# Side-chain replacements in a minibinder against a YbjN domain-containing protein

Target, a YbjN domain-containing protein from Actinomycetes (possibly a single domain of it): MRVEAFVCRKPDENREDVYRFLLRRNRRLYGVAYTLDNVGDIYLVGQMALSAVDADEVDRVLGQVLEVVDSDFNALLELGFRSSIQREWQWRLSRGESLQNLQAFAHLRPTTMQSAQRDEKELGG

Starting minibinder, 80 residues: RRELPSAREIVEAFRRGERLEGPVRVSRSRSPDILNVILPGGVLPTDPILEAVLQGDAFFLSLLSPAAREAVRRLAAFLR

A model of the two together, with the target as the first chain:
Amino acid sequence: MRVEAFVCRKPDENREDVYRFLLRRNRRLYGVAYTLDNVGDIYLVGQMALSAVDADEVDRVLGQVLEVVDSDFNALLELGFRSSIQREWQWRLSRGESLQNLQAFAHLRPTTMQSAQRDEKELGG
Amino acid sequence: RRELPSAREIVEAFRRGERLEGPVRVSRSRSPDILNVILPGGVLPTDPILEAVLQGDAFFLSLLSPAAREAVRRLAAFLR
């Protein structure tokens, strides 16, 4: 039995910090590990022999996958996609679009770089 | 709201070679002794970003592979 869960696509940046984070987390995982596929996308993968598969073992492994992804997803996105998240903040602010879905990254809301970009756009800001 | 399949249901479907409906995919590897279980990232939306992805937010969907986007859309339909 193979468990495979997609986490996020190949990180755009800070790959050393991303991979260090994944390796540190792997030490505490049961039955699965963070891994990369052939294009660098991040997955949780585990394998069990069919003779070892039962309801308790499957429940333990799947429960851990769900819990780990739910807890790590924001941290991984912040490490690997920080610039894209900051640009999305600036774009939604400039368009007056909803910011609700970016609130997990409120600490990445630009202040200085936004001011420089707005001066270029507004010419009198 | 529908609930996710239990571990018992997953094991029973796996042993019969059946496909489970819903967000949890059970697939076979090329080895007859190994079966793949493919899960979308974050099954329960306790995180605003995972909730945004389930609602079809284009930016957060762009952070997923095509296969993962499909899995998330299936999860969203299942939870609706």
């Amino acid at each position: 039995m193979r468990v495979e869960a997609f986490v996020c696509r190949k990180p755009d940046e800070n790959r050393e910090d991303v991979y260090r984070f994944l390796l540190r987390r792997n030490r505490r995982l049961y039955g699965v590990a963070y891994t990369l596929d052939n294009v660098g996308d991040i997955y949780l993968v585990g394998q069990m022999a069919l003779s070892a598969v039962d309801a308790d073992e499957v429940d333990r492994v799947l429960g851990q996958v769900l819990e780990v992804v739910d807890s790590d997803f924001n941290a991984l996105l912040e490490l690997g996609f920080r610039s894209s998240i900051q640009r999305e903040w600036q774009w939604r602010l400039s368009r007056g679009e909803s910011l609700q879905n970016l609130q997990a990254f409120a600490h990445l809301r630009p202040t200085t770089m936004q001011s420089a970009q707005r001066d270029e756009k507004e010419l009198g800001g | 709201r529908r609930e996710l399949p239990s571990a018992r249901e997953i094991v029973e479907a796996f042993r019969r070679g059946e496909r489970l409906e819903g967000p949890v995919r059970v697939s076979r590897s090329r080895s007859p002794d190994i079966l793949n279980v493919i899960l979308p990232g974050g099954v329960l939306p306790t995180d605003p970003i995972l909730e945004a992805v389930l609602q079809g937010d284009a930016f957060f969907l762009s952070l997923l592979s095509p296969a993962a986007r499909e899995a998330v859309r299936r999860l969203a339909a299942f939870l609706r």

The starting site has three parts. The binder's first helix sets A7, V11 and F14 against a patch that includes target L50, V53 and V58. Its second strand pairs with the target's N-terminal strand, through backbone hydrogen bonds from binder L35, V37 and L39 to target R2 and E4. Its third helix brings F59, F60 and L63 to a mostly helical surface that includes target L77, F81, I85 and N101.

All structures and outcomes described here come from computation, and none reflects a measured affinity. Each design is built on the current lead, initially the starting sequence, and compared with it.

## The strand region and the approach to helix 3

The first design combines D33R and P45R and leaves predicted binding essentially unchanged. Binder D33, in a loop, rests against target L50, whereas neither new arginine finds a stable partner. Binder A7 picks up target A55, but the pair is not kept.

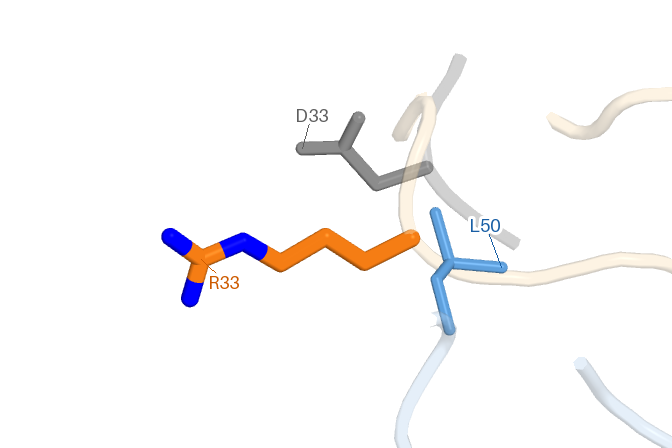
D33R near target L50, with the old side chain in gray, the new one in orange and target residues in blue. In every panel, a dashed line is a polar contact in that particular model; some don't hold up in repeat predictions, and the text doesn't count them.

T46N with D57L is predicted to diminish binding. Binder T46 only grazes target D70, while D57 forms a salt bridge with target R92 and a hydrogen bond with target N101. Leucine can make neither, which is a plausible cause, although the variant cannot be placed reliably and the two replacements are not separated.

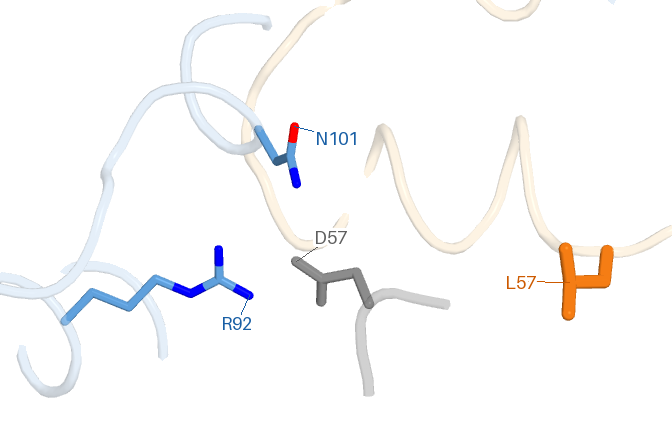
D57L with target R92 and N101, the variant overlaid on the earlier design's pose.

P45R alone is computed to be neutral. The proline in strand 3 has no lasting target contact, and this time the arginine forms a salt bridge with target D70. Binder L39 meanwhile loses target V65, which may offset the new ion pair.

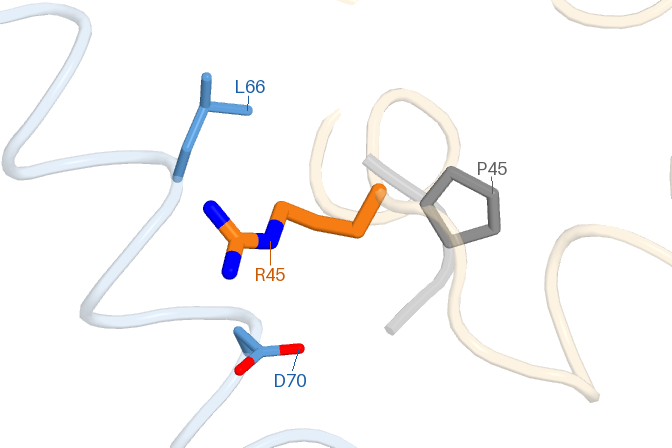
P45R with target L66 and D70.

D47F gives a predicted gain and becomes the current lead. The aspartate in strand 3 lies at the fringe of target D70, and the phenylalanine has no consistent partner, so direct packing does not explain the result. Relief of repulsion between the two carboxylates is one possibility. Elsewhere, binder A7 gains target A55 and binder P45 gains target V69, while binder V11 and F14 lose target V53.

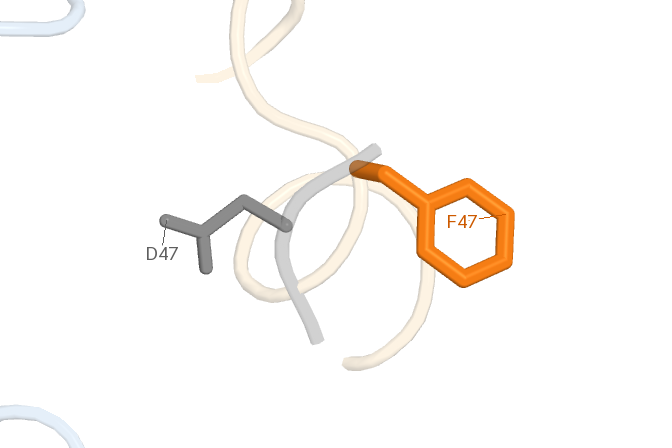
D47F, with the earlier binder overlaid on the new pose and no target residue near enough to draw.

## The helical surface and the loops around strand 2

F60N brings a large predicted loss. In the current lead, this helix 3 ring lies against target N101, L102 and F105. The variant has no dependable placement, suggesting that a small polar amide cannot stand in for the ring's broad nonpolar surface.

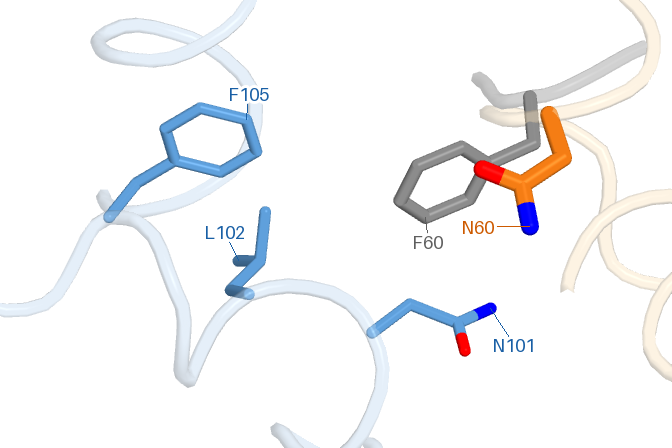
F60N with target N101, L102 and F105.

D33R paired with T46I makes no appreciable difference to predicted binding. The arginine settles against target L50, which the aspartate only brushes in this lead, while isoleucine makes less contact with target D70 than threonine does. Binder L44 also gains target L66. Neither replacement is carried forward from this design.

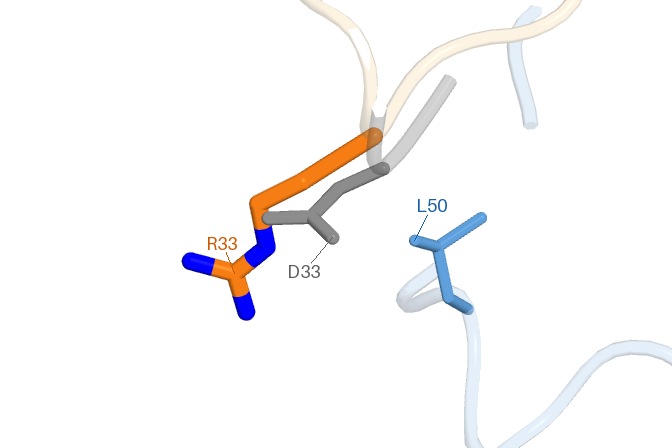
D33R beside target L50.

G42D is computed to be unfavorable. The loop glycine shares a backbone hydrogen bond with target F6, and aspartate reduces this to a glancing contact. Glycine may permit a backbone shape that aspartate resists. A new contact between binder L44 and target L66 does not compensate.

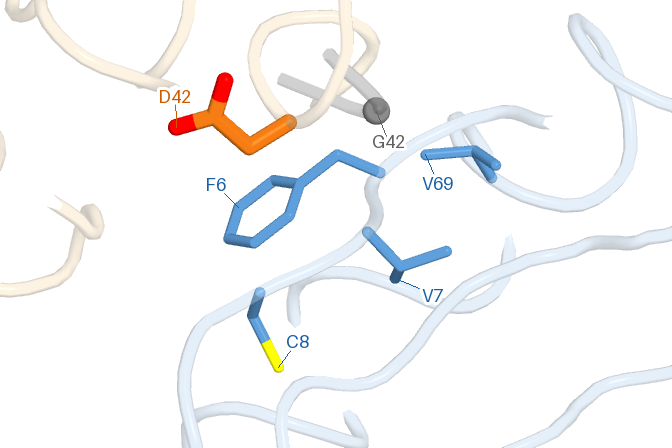
G42D with target F6, V7, C8 and V69.

Q55H, in helix 2, is predicted to diminish binding. The glutamine makes only marginal contact with target N101, and the variant's position on the target is uncertain. These contacts do not account for the loss.

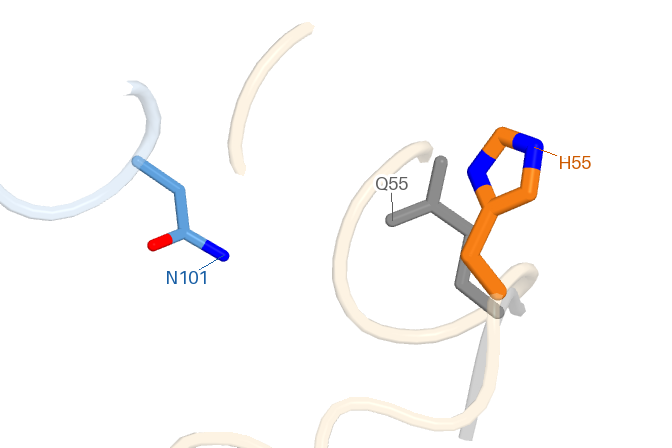
Q55H beside target N101.

L35V leaves predicted binding about level. Valine keeps the backbone hydrogen bond to target R2 but gives up leucine's contact with target M1, and binder I49 gains target F105. Backbone pairing may matter more than side-chain reach here. The current lead retains leucine.

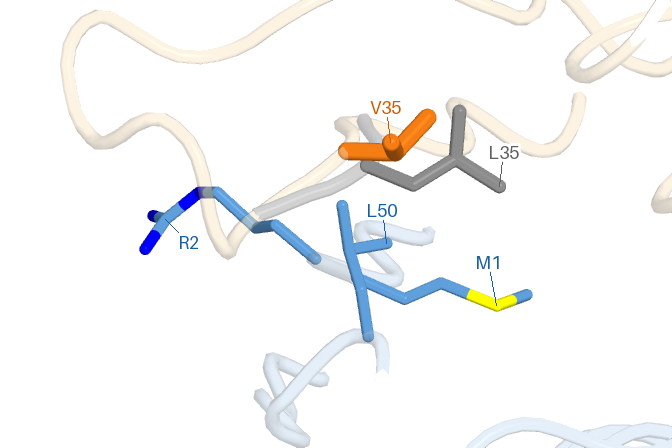
L35V with target M1, R2 and L50.

Combining D33H with A52G produces a predicted loss. Binder D33 skims target M1, M48 and L50, and binder A52 sits against target N101; the variant yields no trustworthy arrangement. Glycine removes the contacting methyl group and tends to destabilize helices, but a contribution from the histidine cannot be excluded.

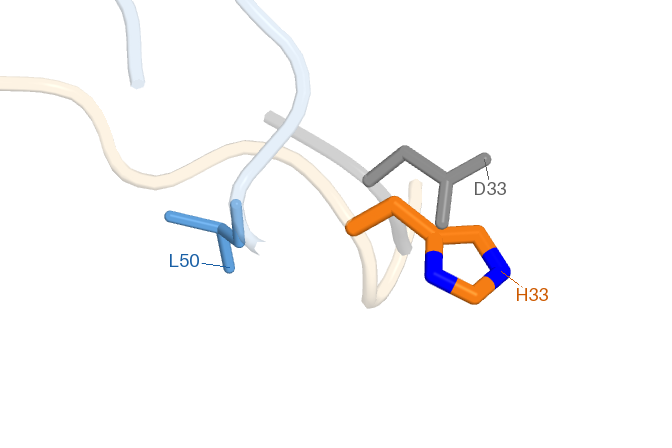
D33H beside target L50.

F59H is computed to be strongly unfavorable. The phenylalanine in helix 3 lies across target S84, I85 and E88, and with histidine the complex is no longer modelled with confidence. Although aromatic, histidine is smaller and more polar, and probably covers target I85 poorly.

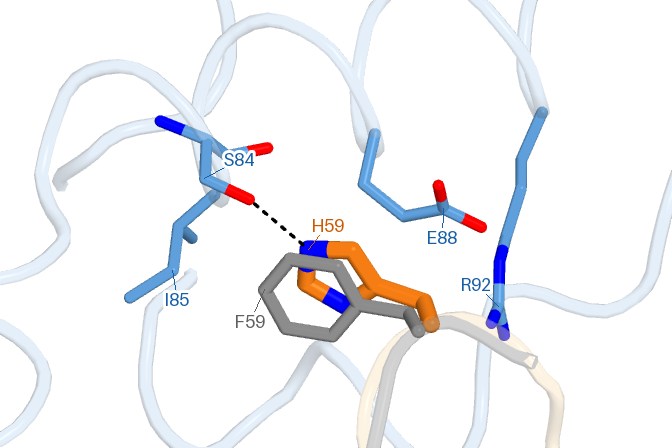
F59H with target S84, I85, E88 and R92.

S65D is predicted to diminish binding. The serine, in the loop after helix 3, rests on target F6. No reliable structure emerges for the variant, but a carboxylate could be poorly suited to a spot beside that ring and near acidic target D41.

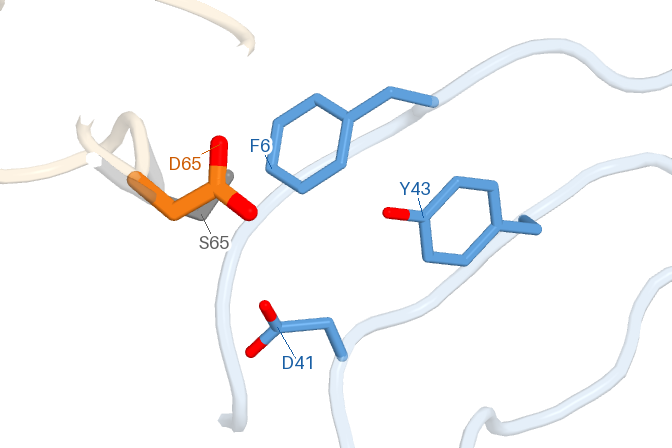
S65D with target F6, D41 and Y43.

F14S together with F60D gives a large predicted loss. Binder F14 contacts target L50, and binder F60 contacts target N101, L102 and F105, so the design strips rings from two separate patches and cannot be positioned with confidence. The result agrees with F60N in suggesting that position 60 needs nonpolar bulk, while the share due to F14S is unknown.

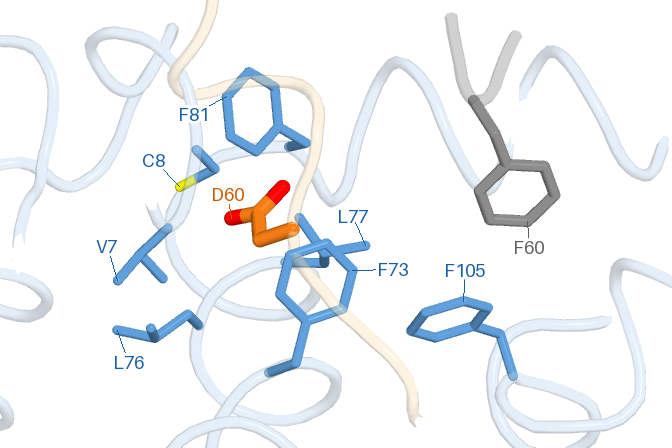
F60D overlaid on the earlier design's pose, with target V7, C8, F73, L76, L77, F81 and F105.

F59Y is computed to be neutral and is not kept. Tyrosine preserves the contacts with target S84, I85 and E88 and adds a hydrogen bond to that serine. Taken with F59H, this suggests that the six-membered ring does the useful work and the hydroxyl is merely tolerated.

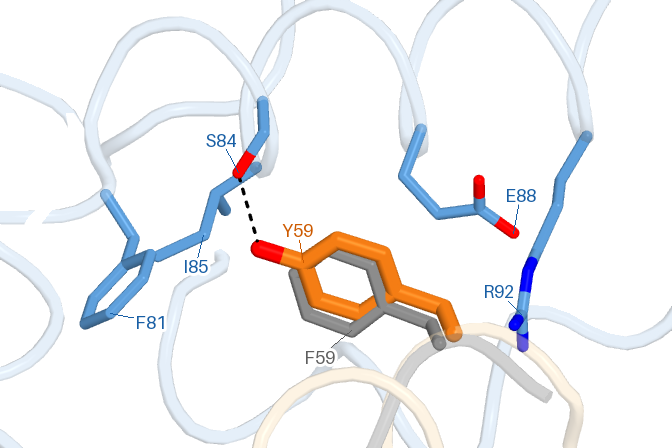
F59Y with target F81, S84, I85, E88 and R92.

## The target's N-terminal strand and the adjacent helix

L39F with T46V has little effect on predicted binding, and the current lead stands. Binder L39 bonds to the backbone of target E4 and contacts target A5, L62 and V65; phenylalanine retains only the L62 contact. Binder position 46 trades target D70 for L66, and binder P45 loses target V69. The new nonpolar pairing may balance these losses.

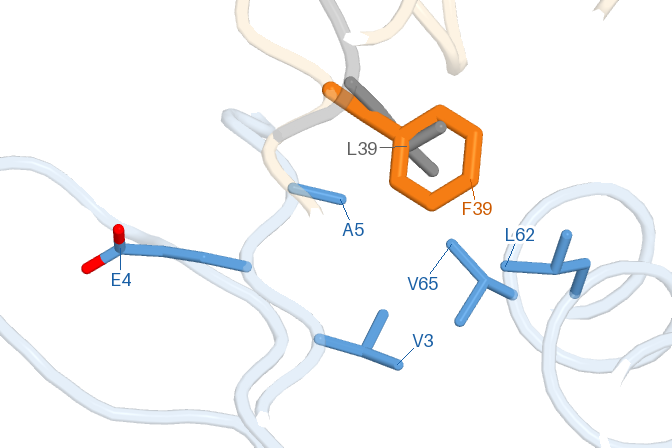
L39F with target V3, E4, A5, L62 and V65.

P45R with T46I is predicted to boost binding greatly, and this design becomes the current lead. Beforehand, binder P45 contacts target L66 and V69, and binder T46 contacts target D70. The pose now shifts: R45 forms a salt bridge with target E4, while I46 makes backbone hydrogen bonds with target E4 and F6 and nestles among target A5, L62 and V65.

Strand 3 thus takes up a role previously held by strand 2. Binder L35 loses its bond to target R2, and both L35 and V37 leave target M1. In helix 1, V11 and F14 regain target V53, and F14 also reaches target M1. Isoleucine, nonpolar and strand-favoring, plausibly suits its new site. Neither replacement earns sole credit, however, since each appears earlier without the other in neutral designs.

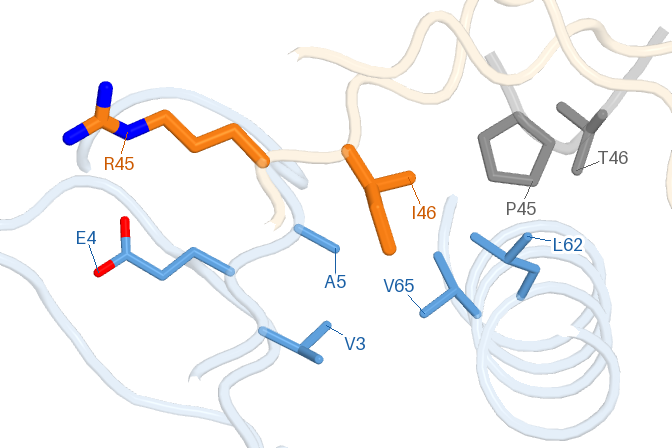
T46I and P45R with target V3, E4, A5, L62 and V65, the earlier binder overlaid on the new pose.

G42D, repeated on this lead, is computed to be strongly unfavorable. The glycine now makes only faint contact with target M1 and R2, and the variant has no well-defined placement. A loss in both poses points toward a requirement of the binder's own loop, possibly a turn that needs glycine.

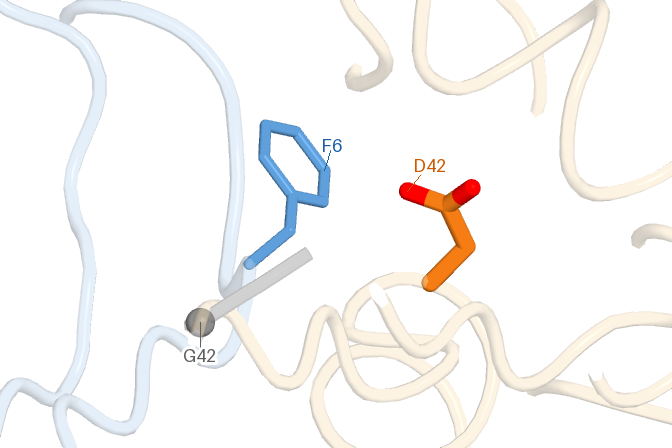
G42D with target F6, the variant overlaid on the earlier design's pose.

D33R on its own gives a predicted gain and joins the current lead. In the shifted pose, binder D33 lies close to the like charge of target D70. Arginine turns that pairing into a salt bridge and extends along target V69 and F73, although binder R45 loses its bridge to target E4 and binder L63 loses target F73. The earlier designs containing D33R are probably neutral because the position then lies near target L50, with no such repulsion to relieve.

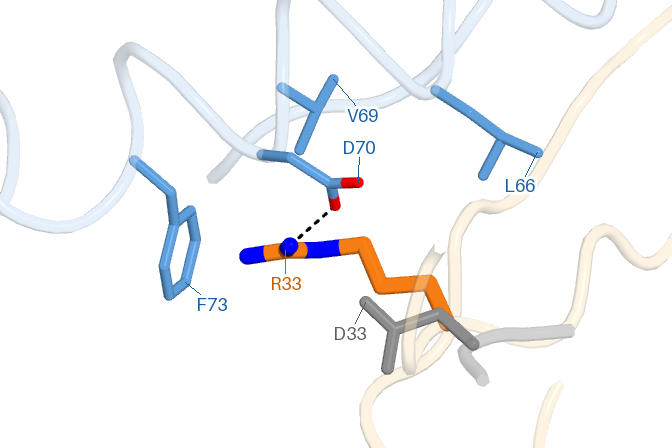
D33R with target L66, V69, D70 and F73.

The binder replacements V53W and A58P together give a predicted loss and are not kept. Neither original residue holds a steady contact; tryptophan reaches target F73, while proline finds no partner. Binder R33 exchanges target V69 for L66 and binder L64 gains target F6, but binder S31 loses target L66 and its hydrogen bond to target D70. Crowding by tryptophan or a proline-induced change in helix 3 could be responsible.

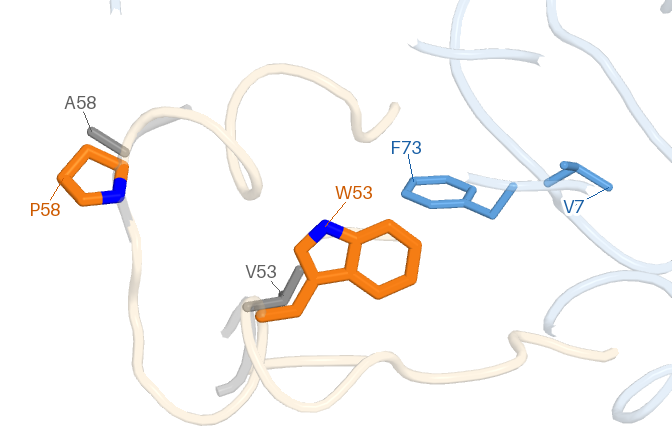
Binder V53W and A58P with target V7 and F73.

## The interface as a whole

The best design carries D33R, P45R, T46I and D47F, and shows a large predicted gain over the start with a confidently modelled interface.

Its sequence is: RRELPSAREIVEAFRRGERLEGPVRVSRSRSPRILNVILPGGVLRIFPILEAVLQGDAFFLSLLSPAAREAVRRLAAFLR

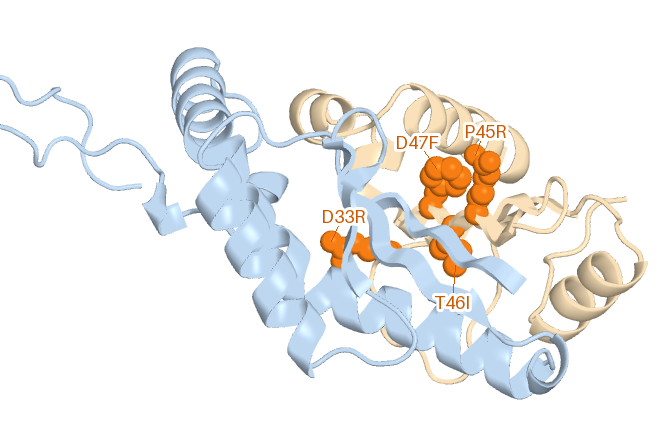
The final complex, with the target in pale blue, the binder in pale orange and side chains that differ from the start as orange spheres.

The predictions favor a binder that pairs a strand with the target's N-terminal strand and covers the nonpolar surface beside it. Binder L44 and I46 supply the backbone bonds, with the isoleucine against target A5, L62 and V65, an arrangement that appears when I46 is accompanied by R45. In that pose, arginine is favored at binder position 33, opposite target D70. Phenylalanine is preferred to aspartate at position 47 and ends up against target F6.

On the helical surface, the predictions favor phenylalanine or tyrosine at binder position 59 and phenylalanine at 60. They also support keeping binder D57 opposite target R92, and binder A52 and F14 on their respective patches, though that evidence comes only from paired replacements. They disfavor smaller polar residues at binder positions 59 and 60, aspartate at 42 or 65, and histidine at 55. An added salt bridge or hydrogen bond does not by itself ensure a predicted gain, and a neutral replacement merits another test once the pose changes.